The binder covers a broad surface of its target: a set of strands with an exposed edge, the loops beside them, and a largely hydrophobic patch among the helices. The target is an HPr-rel-A system PqqD family peptide chaperone from Sphingomonadaceae, and the binder is a 79-residue minibinder.

Target sequence: MPGPVYRAEPAAHRRHIALDTLDLIYHRTSGITHVVAEPVPQILAALEQGQADVTEIVRRLAATHELNRGEAEPVIAARLLELEVAGLVARA

Starting binder sequence: SRLPFEFLFIFSLYADEEDEDESAPEMKRVLRKLIRLLNKSFEEGKSPEEIAEILREFLKDARKAGKFNDSGWEELQNQ

The predicted pose of the binder on its target:
């Protein structure tokens, strides 16, 4: 069974400032600022291409990054749960 | 390029004041100062490009002082 499909929180609801090795994401409505490190910015960028489940996110990341897909899937899945709790992604 | 999977995470702070505790991990204190600088820059009406430059310079100084590094990230992961 395919896992959950995720979408990124709309950019209009937040401000995003990219720094070298981390990003700052400010939610306008809550006033919360998230400090996110790799691979979170890459996951969010992959979801801007369209909603996706973990397998598809990993495929998108593998197109531009070296990664072991088998090792990457559980890590990406864990990050997506954290991002969902933080309000940065949602299940479609 | 290779994605680093050994680093977690999301560290979330409200824009409002948080207590500074000298026993807190140094990385957490650096990130609090970073957040305050971000919010001040927004209040001053700076552009995202200006804000990014200000924050990059702050982090560059923190790295040179040994306050922003991989071991600091790992320490935050534990609390």
């Amino acid at each position: 069974m395919p896992g959950p499909v995720y979408r990124a929180e709309p950019a209009a609801h937040r401000r995003h400032i990219a720094l070298d090795t981390l990003d700052l994401i400010y939610h306008r409505t809550s006033g919360i600022t998230h400090v996110v490190a790799e691979p979170v910015p890459q996951i969010l960028a992959a979801l801007e291409q369209g909603q996706a489940d973990v397998t598809e996110i990993v495929r998108r990341l593998a197109a531009t990054h070296e990664l072991n897909r088998g090792e990457a899937e559980p890590v990406i899945a864990a990050r997506l749960l954290e991002l969902e709790v933080a309000g940065l992604v949602a299940r479609a | 390029s290779r994605l680093p999977f050994e680093f977690l995470f999301i560290f979330s702070l409200y824009a409002d004041e948080e207590d500074e505790d000298e026993s807190a991990p140094e990385m957490k204190r650096v990130l609090r100062k970073l957040i305050r600088l971000l919010n001040k820059s927004f209040e001053e009406g700076k552009s995202p490009e200006e804000i990014a430059e200000i924050l990059r310079e702050f982090l560059k100084d923190a790295r040179k002082a040994g306050k922003f590094n991989d071991s600091g990230w790992e320490e935050l992961q534990n609390q």

All structures and outcomes here are computed predictions, untested by experiment. Each variant is compared with the baseline, the best design so far, which at first is the starting binder. Replacements are always in the binder.

Binder P4, in a loop, rests against target E38, while L13, in the binder's strand, forms a backbone hydrogen bond with target T33. Should I expect P4N with L13M to boost binding?

Result: Yes, a boost is predicted, and both replacements enter the baseline. N4 adds a backbone hydrogen bond to E38, and M13 keeps the strand pairing. Binder L3 gains contact with target E38, and binder L8 with target V40 and E82. The loop may sit better without proline, though neither replacement is tested alone.

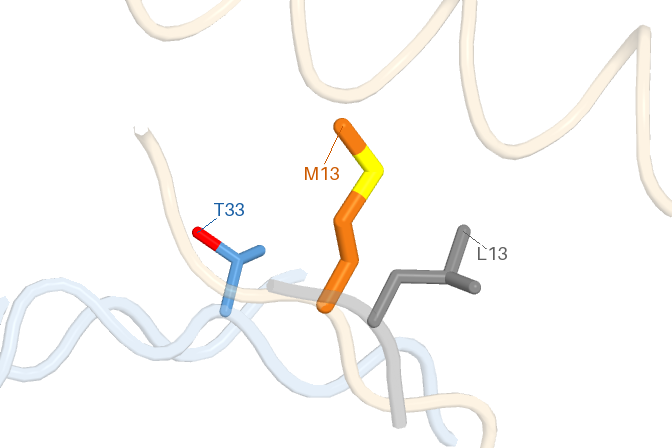
L13M beside target T33, with the old side chain gray, the new one orange and target residues blue. Dashes in these pictures mark polar contacts in a single prediction; the description keeps to bonds found in a majority of the models.

Binder F9 lies in the same loop and only grazes target V35, V36 and A37. True or false: compared with the baseline, F9L changes binding very little.

Result: False; predicted binding deteriorates, so F9 stays. L9 makes only glancing contacts, and its neighbour L8 loses its packing against target V40 and E82. The aromatic ring may help position the loop.

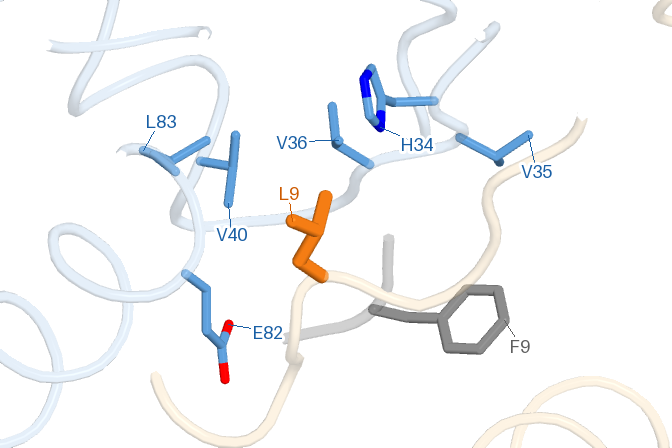
F9L with target H34, V35, V36, V40, E82 and L83.

Binder M13 pairs with target T33. R56, in the binder's second helix, hydrogen-bonds to the target's A18 backbone, touches its L19 and forms a salt bridge with its D20. Does the binder bind better with M13R and R56I?

Result: No, it is predicted to bind far worse, and the baseline stands. No reliable bound arrangement emerges. Isoleucine cannot make arginine's polar contacts, a plausible cause, although this pair alone cannot assign blame.

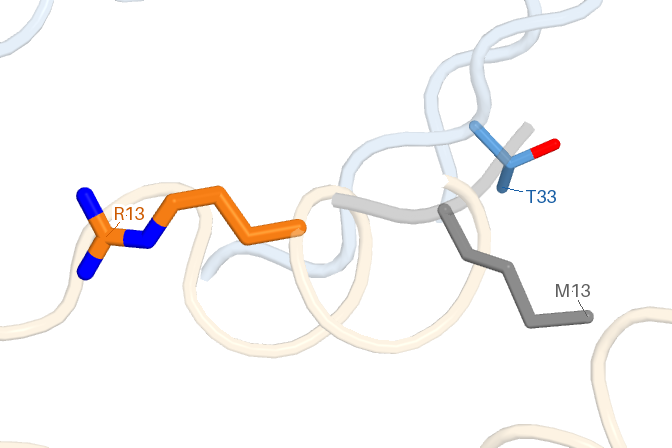
M13R near target T33, overlaid on the baseline's pose.

In the loop, binder R2 brushes target E38 and E66, and binder L8 lies against target V40, R79 and E82. How do R2K and L8F affect recognition of the target?

Result: Predicted recognition looks essentially the same, and neither is kept. K2 remains peripheral, F8 meets the same three residues, and binder F9 gains contact with target V35. Position 8 seems to have room for either hydrophobic side chain.

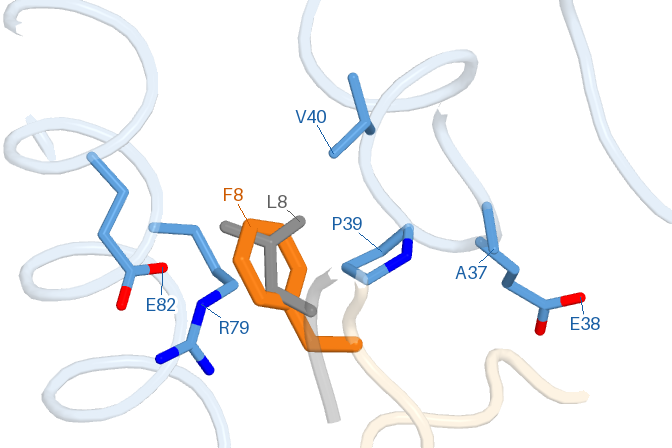
L8F among target A37, E38, P39, V40, R79 and E82.

Binder loop residue E6 skims target R79, and L59 in the second helix touches target L22. True or false: with E6K and L59I, the binder no longer binds as well as the baseline.

Result: False; it is expected to bind about as well, and the baseline is unchanged. K6 finds no lasting partner, while I59 still touches L22. Contact with target E82 passes from binder L8 to I10, perhaps an even trade.

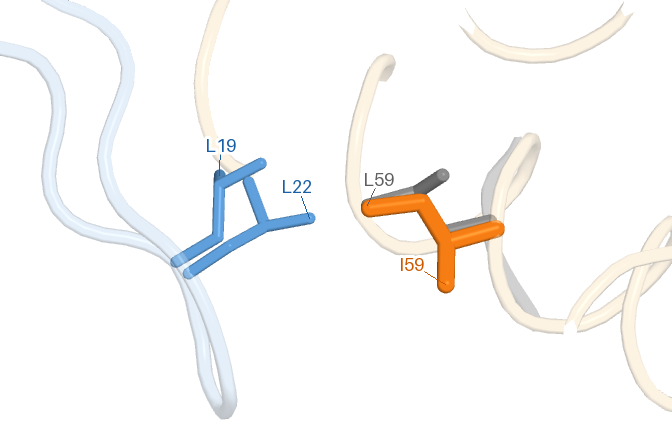
L59I beside target L19 and L22.

Binder L31, in the first helix, lightly touches target V35, while R56 engages target A18, L19 and D20. Should I expect L31H with R56Y to boost binding?

Result: No, expect a steep decline; both are discarded. The binder cannot be placed with confidence. A second failure involving R56 suggests that its polar contacts matter, but histidine at 31 could also disturb hydrophobic packing.

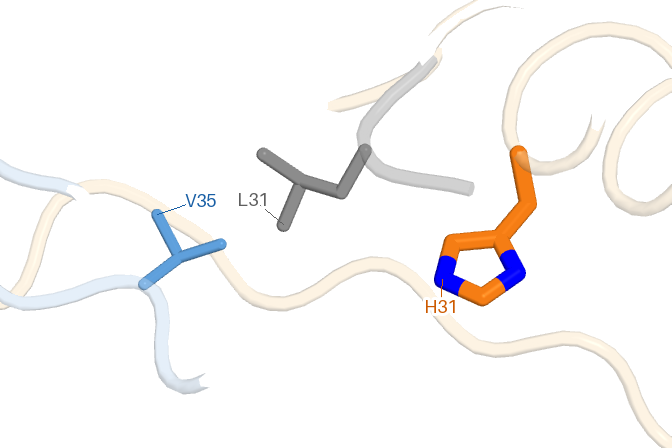
L31H near target V35, overlaid on the baseline's pose.

Binder loop residue F5 nestles among target P39, L67, A72, V75 and I76, with a backbone hydrogen bond to target R79. True or false: F5I changes binding very little.

Result: False; modelled binding improves, and I5 joins the baseline. It keeps all those contacts, while binder L3 gains target P39 and binder S12 gains target I32. The smaller, branched side chain may fit this hydrophobic patch more comfortably.

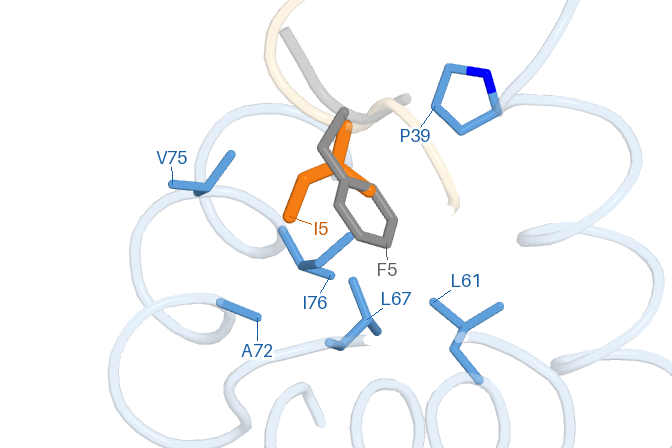
F5I among target P39, L61, L67, A72, V75 and I76.

In this baseline, binder R2 forms a salt bridge with target E66, and M13 pairs with target T33. Does the binder bind better with R2S and M13R?

Result: Yes, better binding is predicted, and both are carried forward. S2 only brushes target E38 and E66, R13 keeps the backbone bond, and binder F9 gains contact with target V35. These contacts do not clearly explain the gain. Since R13 is tolerated here, R56I looks the likelier culprit in their earlier pairing.

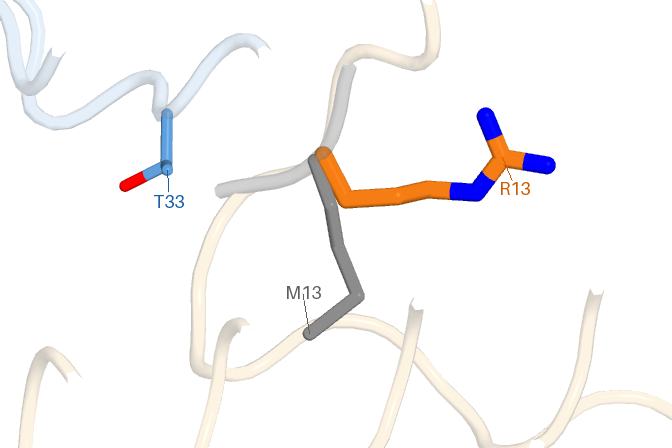
M13R beside target T33.

Binder I35, in the first helix, lies against target T33 and V35. What does I35H do to recognition of the target?

Result: Predicted recognition suffers greatly, so I35 stays. H35 touches and hydrogen-bonds to T33 but loses V35, and binder Y14 loses target G31. A new hydrogen bond apparently cannot make up for hydrophobic fit against this strand.

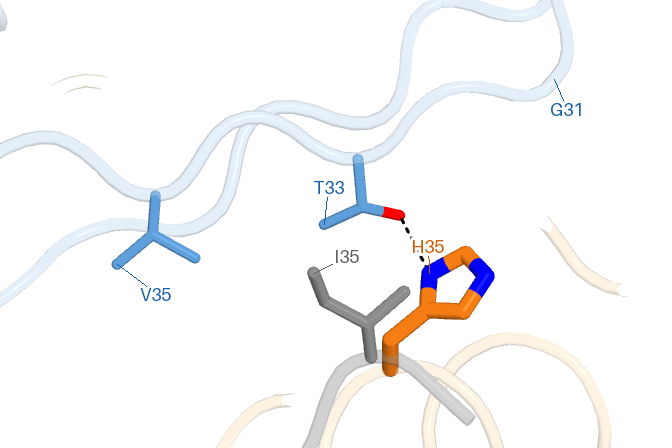
I35H with target G31, T33 and V35.

Binder W73, in the third helix, rests on target L22 and A37. True or false: with W73L, the binder no longer binds as well as the baseline.

Result: False; it is predicted to bind better, and L73 is adopted. Leucine scarcely reaches those two residues. Binder F9 and L59 also lose their packing against target V35 and L22, respectively, and R56 loses its salt bridge to target D20. The contacts leave this improvement unexplained.

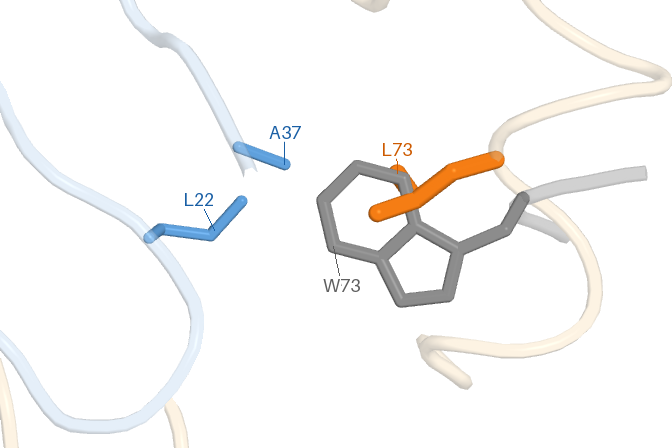
W73L beside target L22 and A37.

Binder loop residue L3 fits among target E38, P39, Q42, L61 and H65. Should I expect L3Y to boost binding?

Result: No, expect a large decline; L3 is retained. Y3 keeps only H65. Binder I5 loses target A72 and its bond to R79, and binder L8 loses target V40, although binder F9 and I10 gain contacts along the target strand. Tyrosine is probably too bulky and displaces the loop.

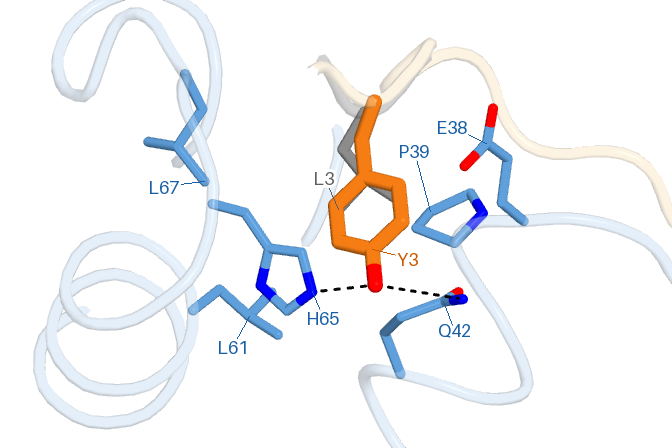
L3Y with target E38, P39, Q42, L61, H65 and L67.

Binder I35 contacts target T33 and V35, while L73 grazes target L22 and A37. True or false: I35H with L73Y changes binding very little.

Result: False; computed binding deteriorates sharply, and the baseline holds. Y73 packs against L22 and A37 and hydrogen-bonds to target T21, but H35 again loses V35, and binder L34 loses target L24. Given its effect alone, I35H probably drives the decline.

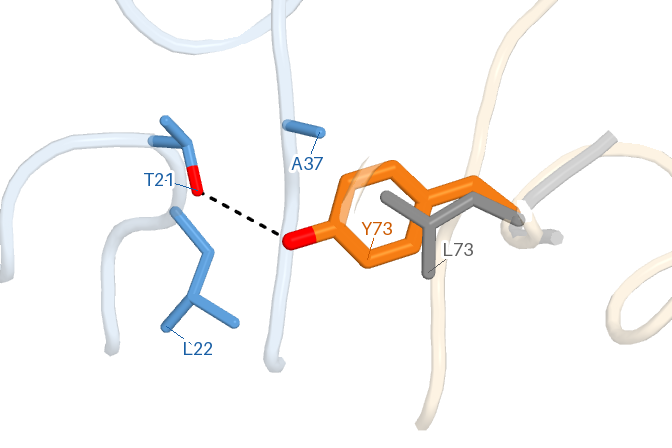
L73Y with target T21, L22 and A37.

Binder strand residue F11 both packs against target V35 and pairs with its backbone. N39, in the first helix, just reaches target Y26 and T33. Does the binder bind better with F11L and N39H?

Result: No, worse binding is predicted, and neither is kept. L11 preserves the backbone bond but loses the packing, and binder L8 loses target L83. H39 touches Y26 and hydrogen-bonds to T33. Losing the phenyl ring may be the cost, though the two effects cannot be separated.

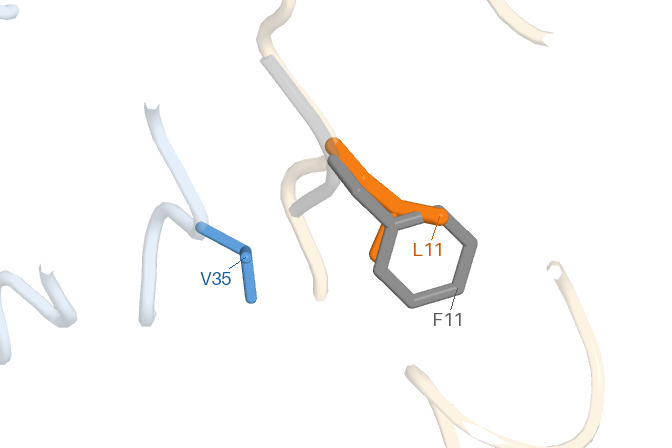
F11L beside target V35.

Binder N4 makes a backbone hydrogen bond to target E38, and L55 in the second helix leans on target L19. How do N4Y and L55V affect recognition?

Result: Modelled recognition suffers severely, so the baseline remains. There is no trustworthy pose to interpret. Tyrosine might crowd the loop, or the shorter valine might weaken packing at L19 or within the binder.

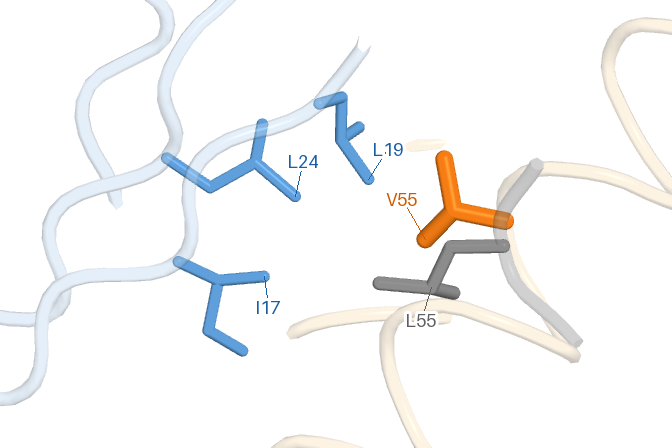
L55V near target I17, L19 and L24, overlaid on the baseline's pose.

Binder strand residue Y14 touches target S30 and I32, and L38 in the first helix touches target L24. True or false: with Y14P and L38F, the binder no longer binds as well as the baseline.

Result: False; predicted binding is about equal, and neither is adopted. F38 spreads across target R15, I17, L24, Y26 and T33, whereas P14 only skims target G31 and I32. Several loop contacts also shift. Gains and losses may cancel.

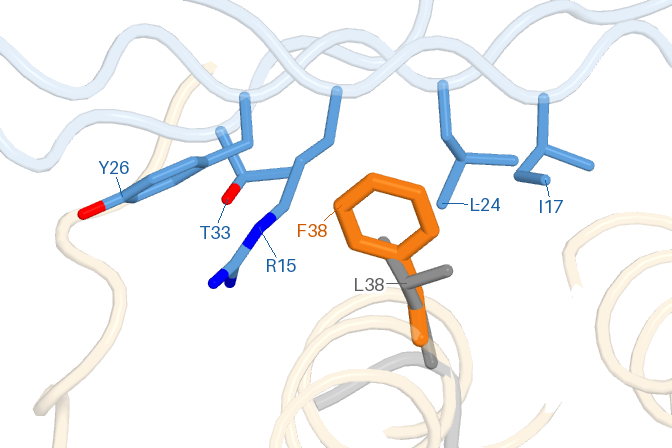
L38F among target R15, I17, L24, Y26 and T33.

Binder N4 has its backbone bond to target E38, and N39 lightly touches target Y26 and T33. Should I expect N4H with N39V to boost binding?

Result: No, expect essentially no change; the baseline stays. H4 adds a second hydrogen bond to E38, and V39 packs against Y26. Binder F9 and L38 gain contacts too, so a richer interface need not mean stronger predicted binding.

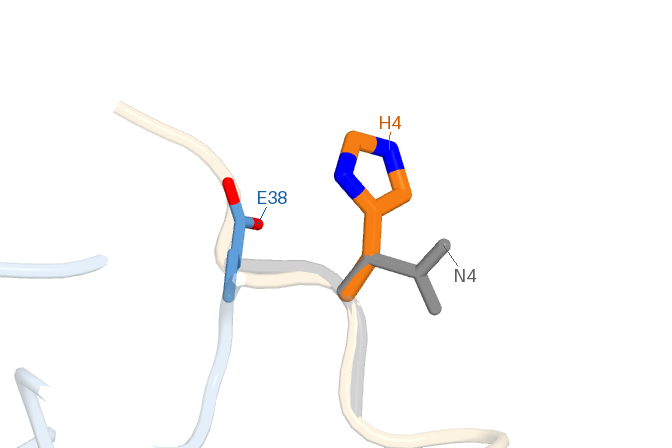
N4H beside target E38.

The best design overall is the baseline reached with W73L. It carries R2S, P4N, F5I, L13R and W73L relative to the start, and is predicted to bind far better.

Final binder sequence: SSLNIEFLFIFSRYADEEDEDESAPEMKRVLRKLIRLLNKSFEEGKSPEEIAEILREFLKDARKAGKFNDSGLEELQNQ

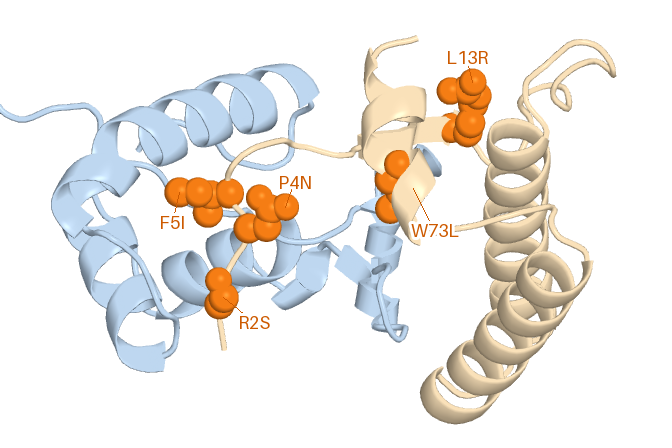
The whole final complex, with the target pale blue, the binder pale orange and side chains that differ from the start as orange spheres.

For this target, the predictions favor a binder loop that sets aliphatic L3 and I5 into the patch among the helices, supported by a hydrophobic residue at 8 and phenylalanine at 9. They favor backbone pairing from binder positions 11 and 13 to target V35 and T33, probably with an aromatic side chain at 11. From the binder's helices, they favor hydrophobic I35 against that same strand and, less certainly, L55 and R56 around target A18 and L19. Leucine is preferred to tryptophan at binder position 73.

The predictions argue most clearly against tyrosine at binder position 3 and histidine at 35, and also against leucine at 9. Replacing R56 looks risky, as does combining N4Y with L55V, though that evidence comes only from paired replacements.